User: The target is the ribosome-associated translation inhibitor RaiA from a Candidatus Woesearchaeota archaeon.

Target sequence: MKTDEIKFVGMDLLNDVEKETINKLSTEYFDRIKRALNNLTEMIVITKIYGDTGKPDKRKKYDIHIKASSPNHIFTSTRAADWDIARTMHKACNECLAQIEHKLHTHDQRPKGLTRYPQRRRSHK

Starting binder: GEEEEEEELEEILELIEQMIEMVEFLLEAIEEADSEDDREYAEDLLAEFIAEYISIIFRKYLELQSS

The two are predicted to dock like this:
Amino acid sequence: MKTDEIKFVGMDLLNDVEKETINKLSTEYFDRIKRALNNLTEMIVITKIYGDTGKPDKRKKYDIHIKASSPNHIFTSTRAADWDIARTMHKACNECLAQIEHKLHTHDQRPKGLTRYPQRRRSHK
Amino acid sequence: GEEEEEEELEEILELIEQMIEMVEFLLEAIEEADSEDDREYAEDLLAEFIAEYISIIFRKYLELQSS
Repeated sequence: MKTDEIKFVGMDLLNDVEKETINKLSTEYFDRIKRALNNLTEMIVITKIYGDTGKPDKRKKYDIHIKASSPNHIFTSTRAADWDIARTMHKACNECLAQIEHKLHTHDQRPKGLTRYPQRRRSHK
Repeated sequence: GEEEEEEELEEILELIEQMIEMVEFLLEAIEEADSEDDREYAEDLLAEFIAEYISIIFRKYLELQSS
């Protein structure tokens, strides 16, 4: 699998510096995600921009969703939003890595309270 | 056992929820696309998203049923 397995949506809304940032970080994180998940087949990065509503002191806000796919699993980052695009991309990719780590550890870490009574799940205060 | 079936069902439900959120996000990106080329690219990805999620969800469901 090569870096051409990274697909992008919303890049046309980004300037050249932002595009370069996303491309560089995507390549670096793709390698890390591939090491964490040996059978990674595809990574999709979707970028949206908010906050360009004509207020001069409001910067663009970035929202980045990532879908990392393997034959048997899909890992999804949906919570990364920030006013700095590099920080947003870091957040999205690290959320994805955290999900992979959680999945690979779940056979030993499955909560005993996951039955038909969700309130019996181990929940911290 | 029953506990394992409950956990596998919860994973399927989580995948359905993730599919819905990713599909909604991609639909918004399709509506915001600057060009017809970008829109078509995103629409093709939407079709791939749905097919991929459905394939994995269905496989997991069949495994749960034939345990």

Expert: Every structure and binding outcome here is computed, and none is measured.

User: Binder L15, in helix 1, just grazes target I74. Does L15E favour binding or disfavour it?

Expert: It strongly disfavours predicted binding, leaving no reliable bound structure. A charge is probably costly in this nonpolar spot. L15 stays.

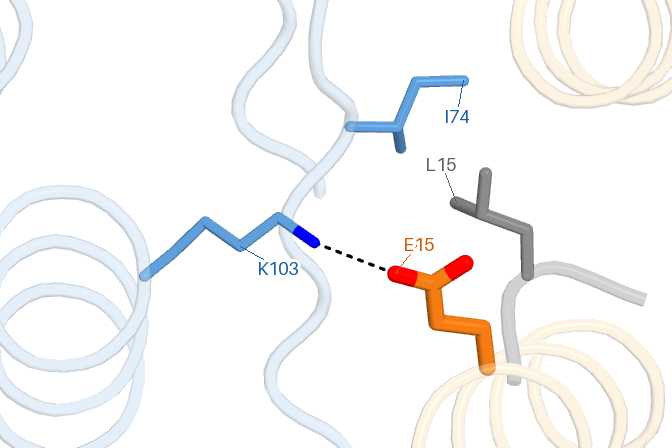
L15E near target I74 and K103, with the old side chain gray, the new one orange and target residues blue. Each close-up shows one of several predicted models, with close polar atoms joined by dashes; the discussion ignores those that don't recur across predictions.

User: Binder F25 lies against target I46, K48, D63 and H65. Binder E48 pairs with target K7 near E42, and binder Y53 touches target K67 and I74 and hydrogen-bonds to T76. How does F25H+E48R+Y53K compare with the parent sequence?

Expert: It is predicted to bind far more weakly, with no dependable pose, and is dropped. Losing both large rings and placing positive charges near target lysines could each contribute.

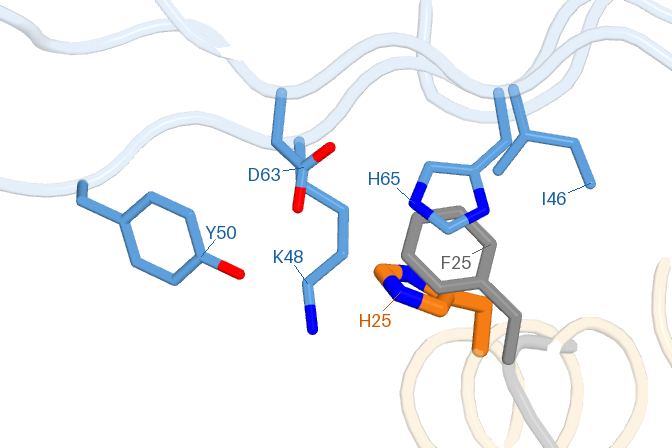
F25H with target I46, K48, D63 and H65.

User: Binder L45 touches target I44, and binder K60 is near target K103. Binder E52 bonds to target K67 and S69 but sits near acidic E42. Does L45I+E52H+K60R retain less affinity?

Expert: No, it is predicted to hold more, and becomes the parent sequence. Binder I45 and R60 keep the same neighbours. H52 hydrogen-bonds to target K67 and the backbone of S70 and P71, and rests against I74. Relieving repulsion from E42 may help, though no swap is isolated.

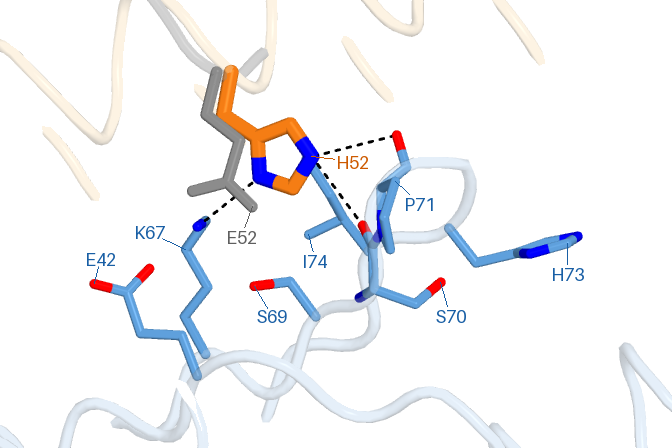
E52H with target E42, K67, S70, P71 and I74.

User: Binder Y53 now leans on target K67 and I74. Does Y53F help or hurt?

Expert: It hurts predicted binding, so tyrosine stays. F53 touches only target I74. Binder F49 also loses target I44 and I46, and the backbone of binder D34 loses its bond to target D12. In this sequence, the hydroxyl may help seat helix 2.

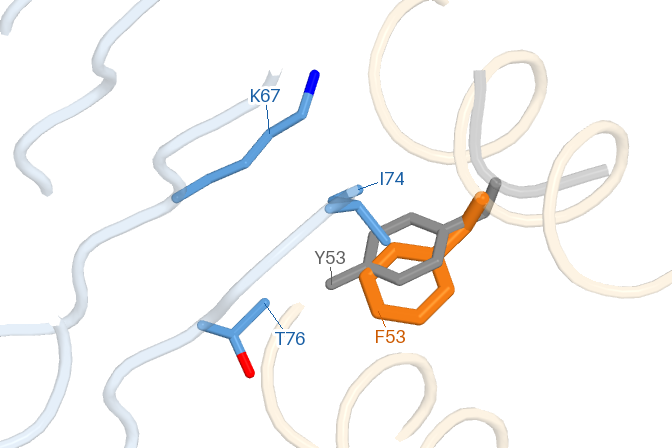
Y53F with target K67, I74 and T76.

User: Binder F25 still covers target I46, K48, D63 and H65. Describe how F25L binds compared with the parent sequence.

Expert: Far more weakly, by prediction, and no trustworthy complex forms. Leucine is hydrophobic too, but its short, branched shape probably cannot span this patch of target strands. F25 is kept.

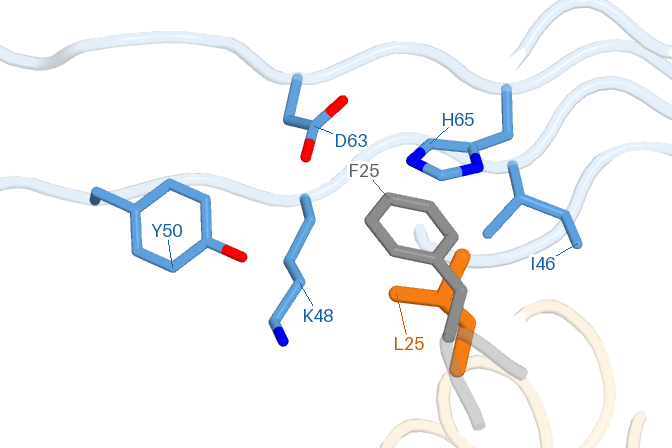
F25L with target I46, K48, D63 and H65.

User: Binder E8 has no lasting target contact, E21 touches target T78, and F25 covers its usual patch. Does E8D+E21N+F25W retain less affinity?

Expert: Yes, much less is predicted, with no clear placement, so it is discarded. Tryptophan may be too bulky, while aspartate and asparagine tend to weaken helices. Their effects cannot be separated.

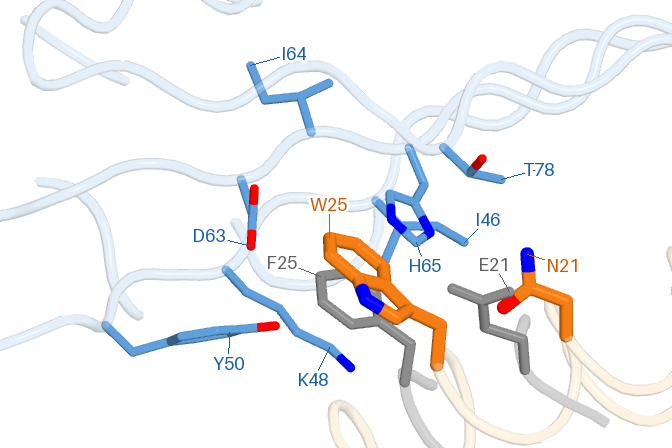
F25W and E21N with target I46, K48, H65 and T78.

User: Binder E11 brushes target K103, binder Q18 target T76, and binder Y41 target K7 and F8. Does E11M+Q18R+Y41F favour binding?

Expert: It heavily disfavours binding in the prediction, which settles on no pose. Such light contacts don't explain so large a loss. The parent sequence stands.

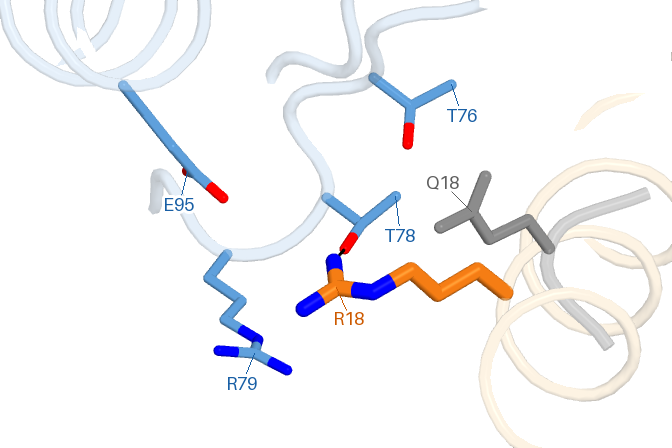
Q18R with target T76, T78, R79 and E95.

User: Binder D38 presses against the similarly charged target D12, binder E48 pairs with target K7, and F25 is as before. How does F25L+D38Q+E48L compare?

Expert: Modelled binding is far weaker, with no credible complex, and the mutant is dropped. F25L does this alone, so little can be learned about the other swaps.

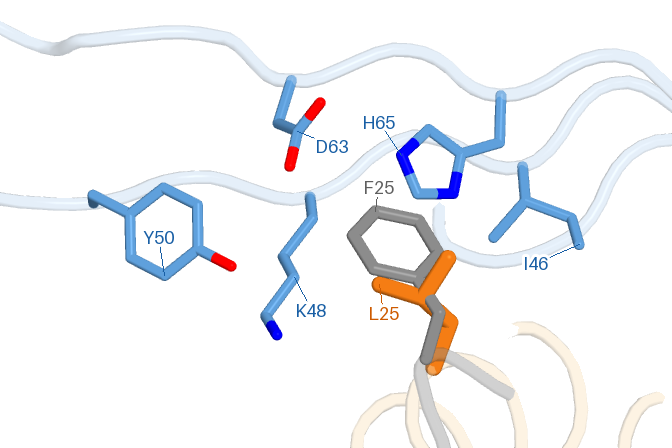
F25L with target I46, K48, Y50, D63 and H65.

User: Binder A29, in helix 1, only skims target V9 and I46. Does A29V retain less affinity?

Expert: No, it is expected to hold more, and is carried forward. V29 lightly touches target V9, G10, I46, T47 and K48. Binder E32 gains a salt bridge to target K48, and binder R59 a hydrogen bond to the target's P71 backbone. Valine plausibly fills a shallow gap.

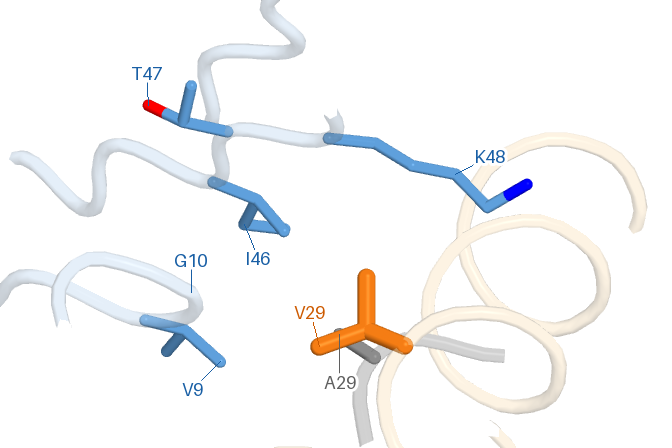
A29V with target V9, G10, I46, T47 and K48.

User: Binder E7 has no regular partner, A33 in the loop grazes target D12, and binder E48 pairs with target K7. Does E7W+A33K+E48Y help or hurt?

Expert: It hurts predicted binding and is not kept. Binder W7 reaches target R110, K33 pairs with target D12, and Y48 meets target E42 and I44. However, the salt bridges to target K7 and from binder E28 to target K48 disappear, perhaps outweighing those gains.

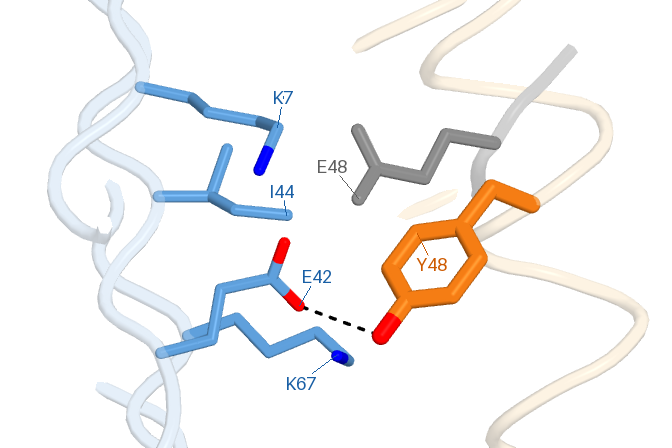
E48Y with target K7, E42, I44 and K67.

User: Binder F25 covers its patch, D38 adjoins target D12, and binder F49 lies against target I44, I46 and K67. Describe how F25M+D38E+F49N binds.

Expert: More tightly, according to the prediction, making it the parent sequence. Binder M25 keeps the patch and adds target T47, E38 stays beside target D12, and N49 hydrogen-bonds to target K67. Binder M22 also reaches target I46. Flexible methionine may stretch where leucine cannot, though the gain belongs to the swaps together.

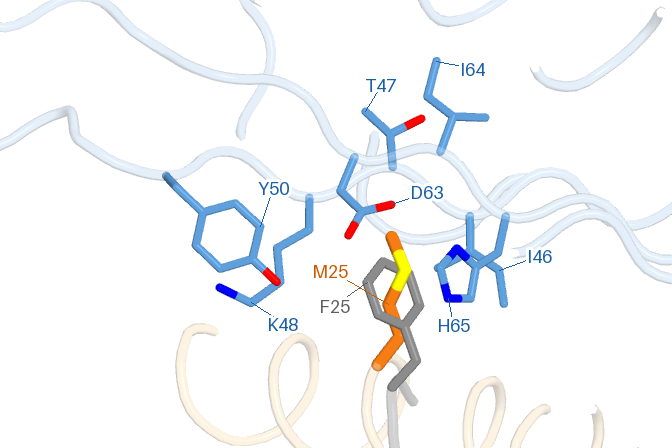
F25M with target I46, T47, K48, D63 and H65.

User: Binder M25 and N49 hold those contacts, and R59 hydrogen-bonds to target N72 and the P71 backbone. Does M25F+N49I+R59M retain less affinity?

Expert: No, computed affinity rises, and this becomes the parent sequence. Binder F25 resumes its earlier contacts, I49 fits against target I44 and K67, and M59 rests on target N72. Several hydrogen bonds go, including binder E28's to target Y50, so better nonpolar packing may compensate.

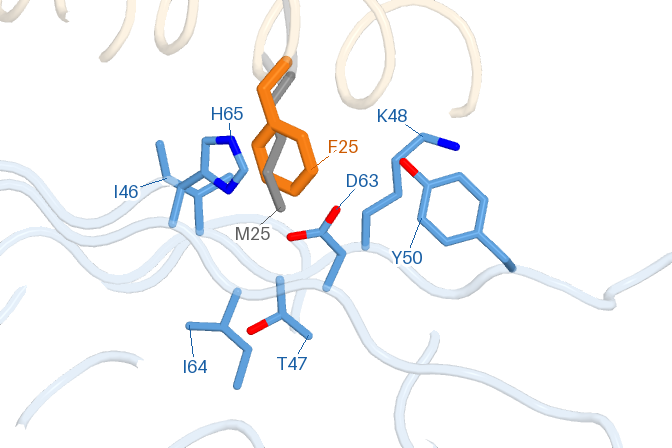
M25F with target I46, K48, D63 and H65.

User: Binder E32 pairs with target K48, Y53 touches target K67 and I74 and again bonds to T76, and binder S66 has no stable contact. Does E32M+Y53F+S66A favour binding?

Expert: Predicted binding is about the same, so the parent sequence stays. Binder M32 touches target L13 and K48, F53 keeps target K67 and I74, and A66 remains free. Hydrogen bonds to target T76 and T78 vanish. New packing, including binder V29 against target I46, may offset that.

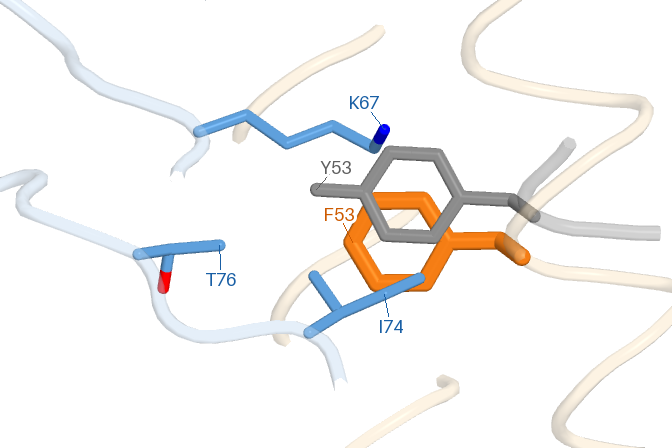
Y53F with target K67, I74 and T76.

User: Binder L26 sits against target V9 and I46, Y53 is as before, and R60 bonds to the target's N72 backbone near K103. How does L26D+Y53V+R60F compare?

Expert: It is predicted to bind far more weakly, with no reliable pose, and is set aside. Burying aspartate against hydrophobic residues is a likely cost, as is losing the tyrosine ring, but neither is isolated.

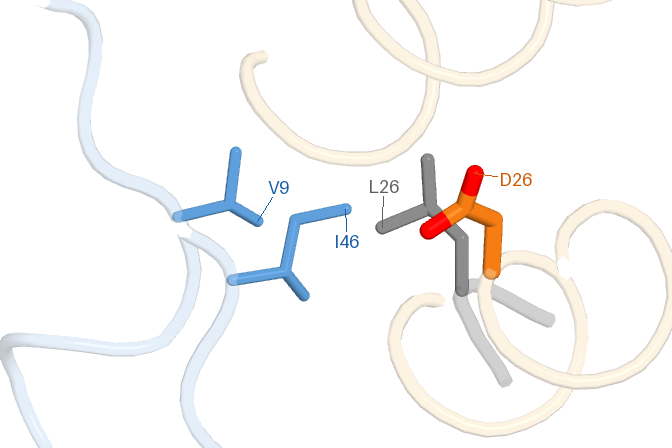
L26D laid onto the parent sequence's pose, with target V9 and I46.

User: Binder L26 touches target V9 and I46, A33 now has no consistent partner, and binder I56 meets target N72 and I74. Does L26V+A33S+I56V retain less affinity?

Expert: No, about the same is predicted, and the parent sequence is unchanged. Binder V26 keeps only target I46, S33 hydrogen-bonds to target D12, and V56 keeps both partners. Smaller hydrophobic residues seem tolerated, at least alongside that new bond.

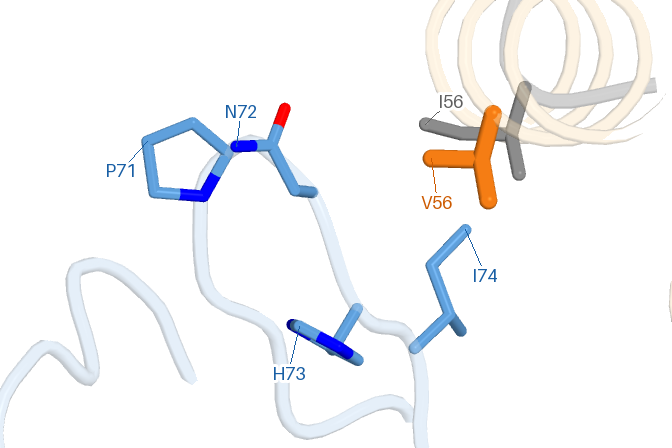
I56V with target P71, N72, H73 and I74.

User: Binder I49 touches target I44 and K67. Does I49F favour binding or disfavour it?

Expert: It disfavours predicted binding, so isoleucine stays. F49 adds target I46, but binder L26 loses target V9. The larger ring may crowd the interface and nudge helix 1 away.

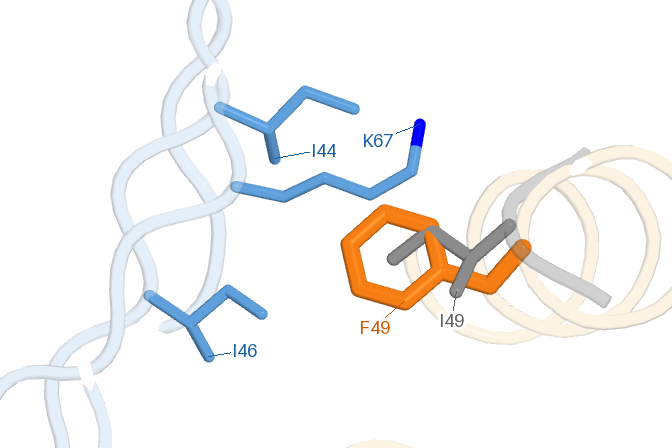
I49F with target I44, I46 and K67.

User: Binder E3 has no settled contact, L15 grazes target I74, and H52 engages target K67, I74 and the S70 backbone. Describe how E3K+L15K+H52R binds.

Expert: Far more weakly in the prediction, with no convincing complex, so it is dropped. Binder position 15 again receives a charge, and R52 may repel target K67. Either could be responsible.

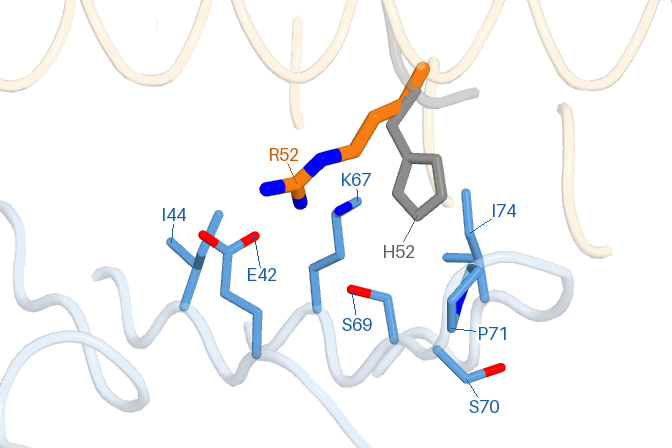
H52R laid onto the parent sequence's pose, with target E42, K67, S70 and I74.

User: Which design comes out best, and what does this target want?

Expert: The best carries A29V+D38E+L45I+F49I+E52H+R59M+K60R relative to the start. It is predicted to bind far better, with a confidently modelled interface.

Final binder: GEEEEEEELEEILELIEQMIEMVEFLLEVIEEADSEDEREYAEDILAEIIAHYISIIFMRYLELQSS

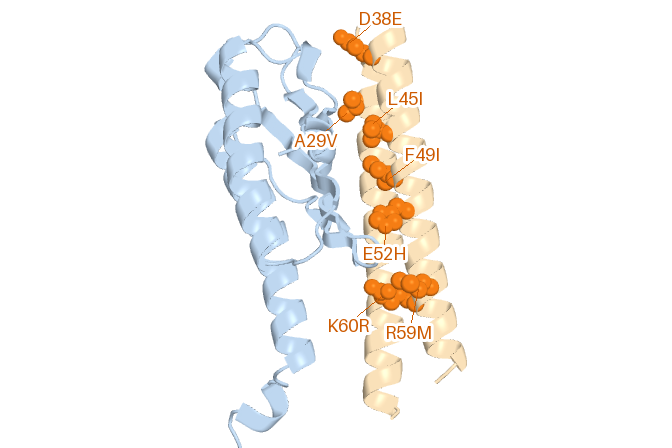
The whole final complex, with the target pale blue, the binder pale orange and side chains that differ from the start as orange spheres.

The predictions favour a largely hydrophobic face laid across the target's strands. In binder helix 1, that means phenylalanine or perhaps methionine at 25 over target I46, K48, D63 and H65, flanked by M22, a nonpolar residue at 26 and valine at 29.

In binder helix 2, they favour isoleucine over phenylalanine at 49, against target I44 and K67, and tyrosine at 53, over target K67 and I74. Hydrophobic side chains at 45 and 56 extend this face. H52 and M59 appear to suit the region around the target's S70 to N72 turn, though both arrive with other swaps.

Around the edges, binder glutamates 11, 28, 32 and 48 meet target K103, K48 and K7, while binder Q18 and E21 hydrogen-bond to target T76 and T78.

On the binder, the predictions argue most clearly against glutamate at 15 and leucine at 25. Combined swaps also cast suspicion on lysine at 15, histidine or tryptophan at 25, aspartate at 26, and positive charges facing target K7 or K67.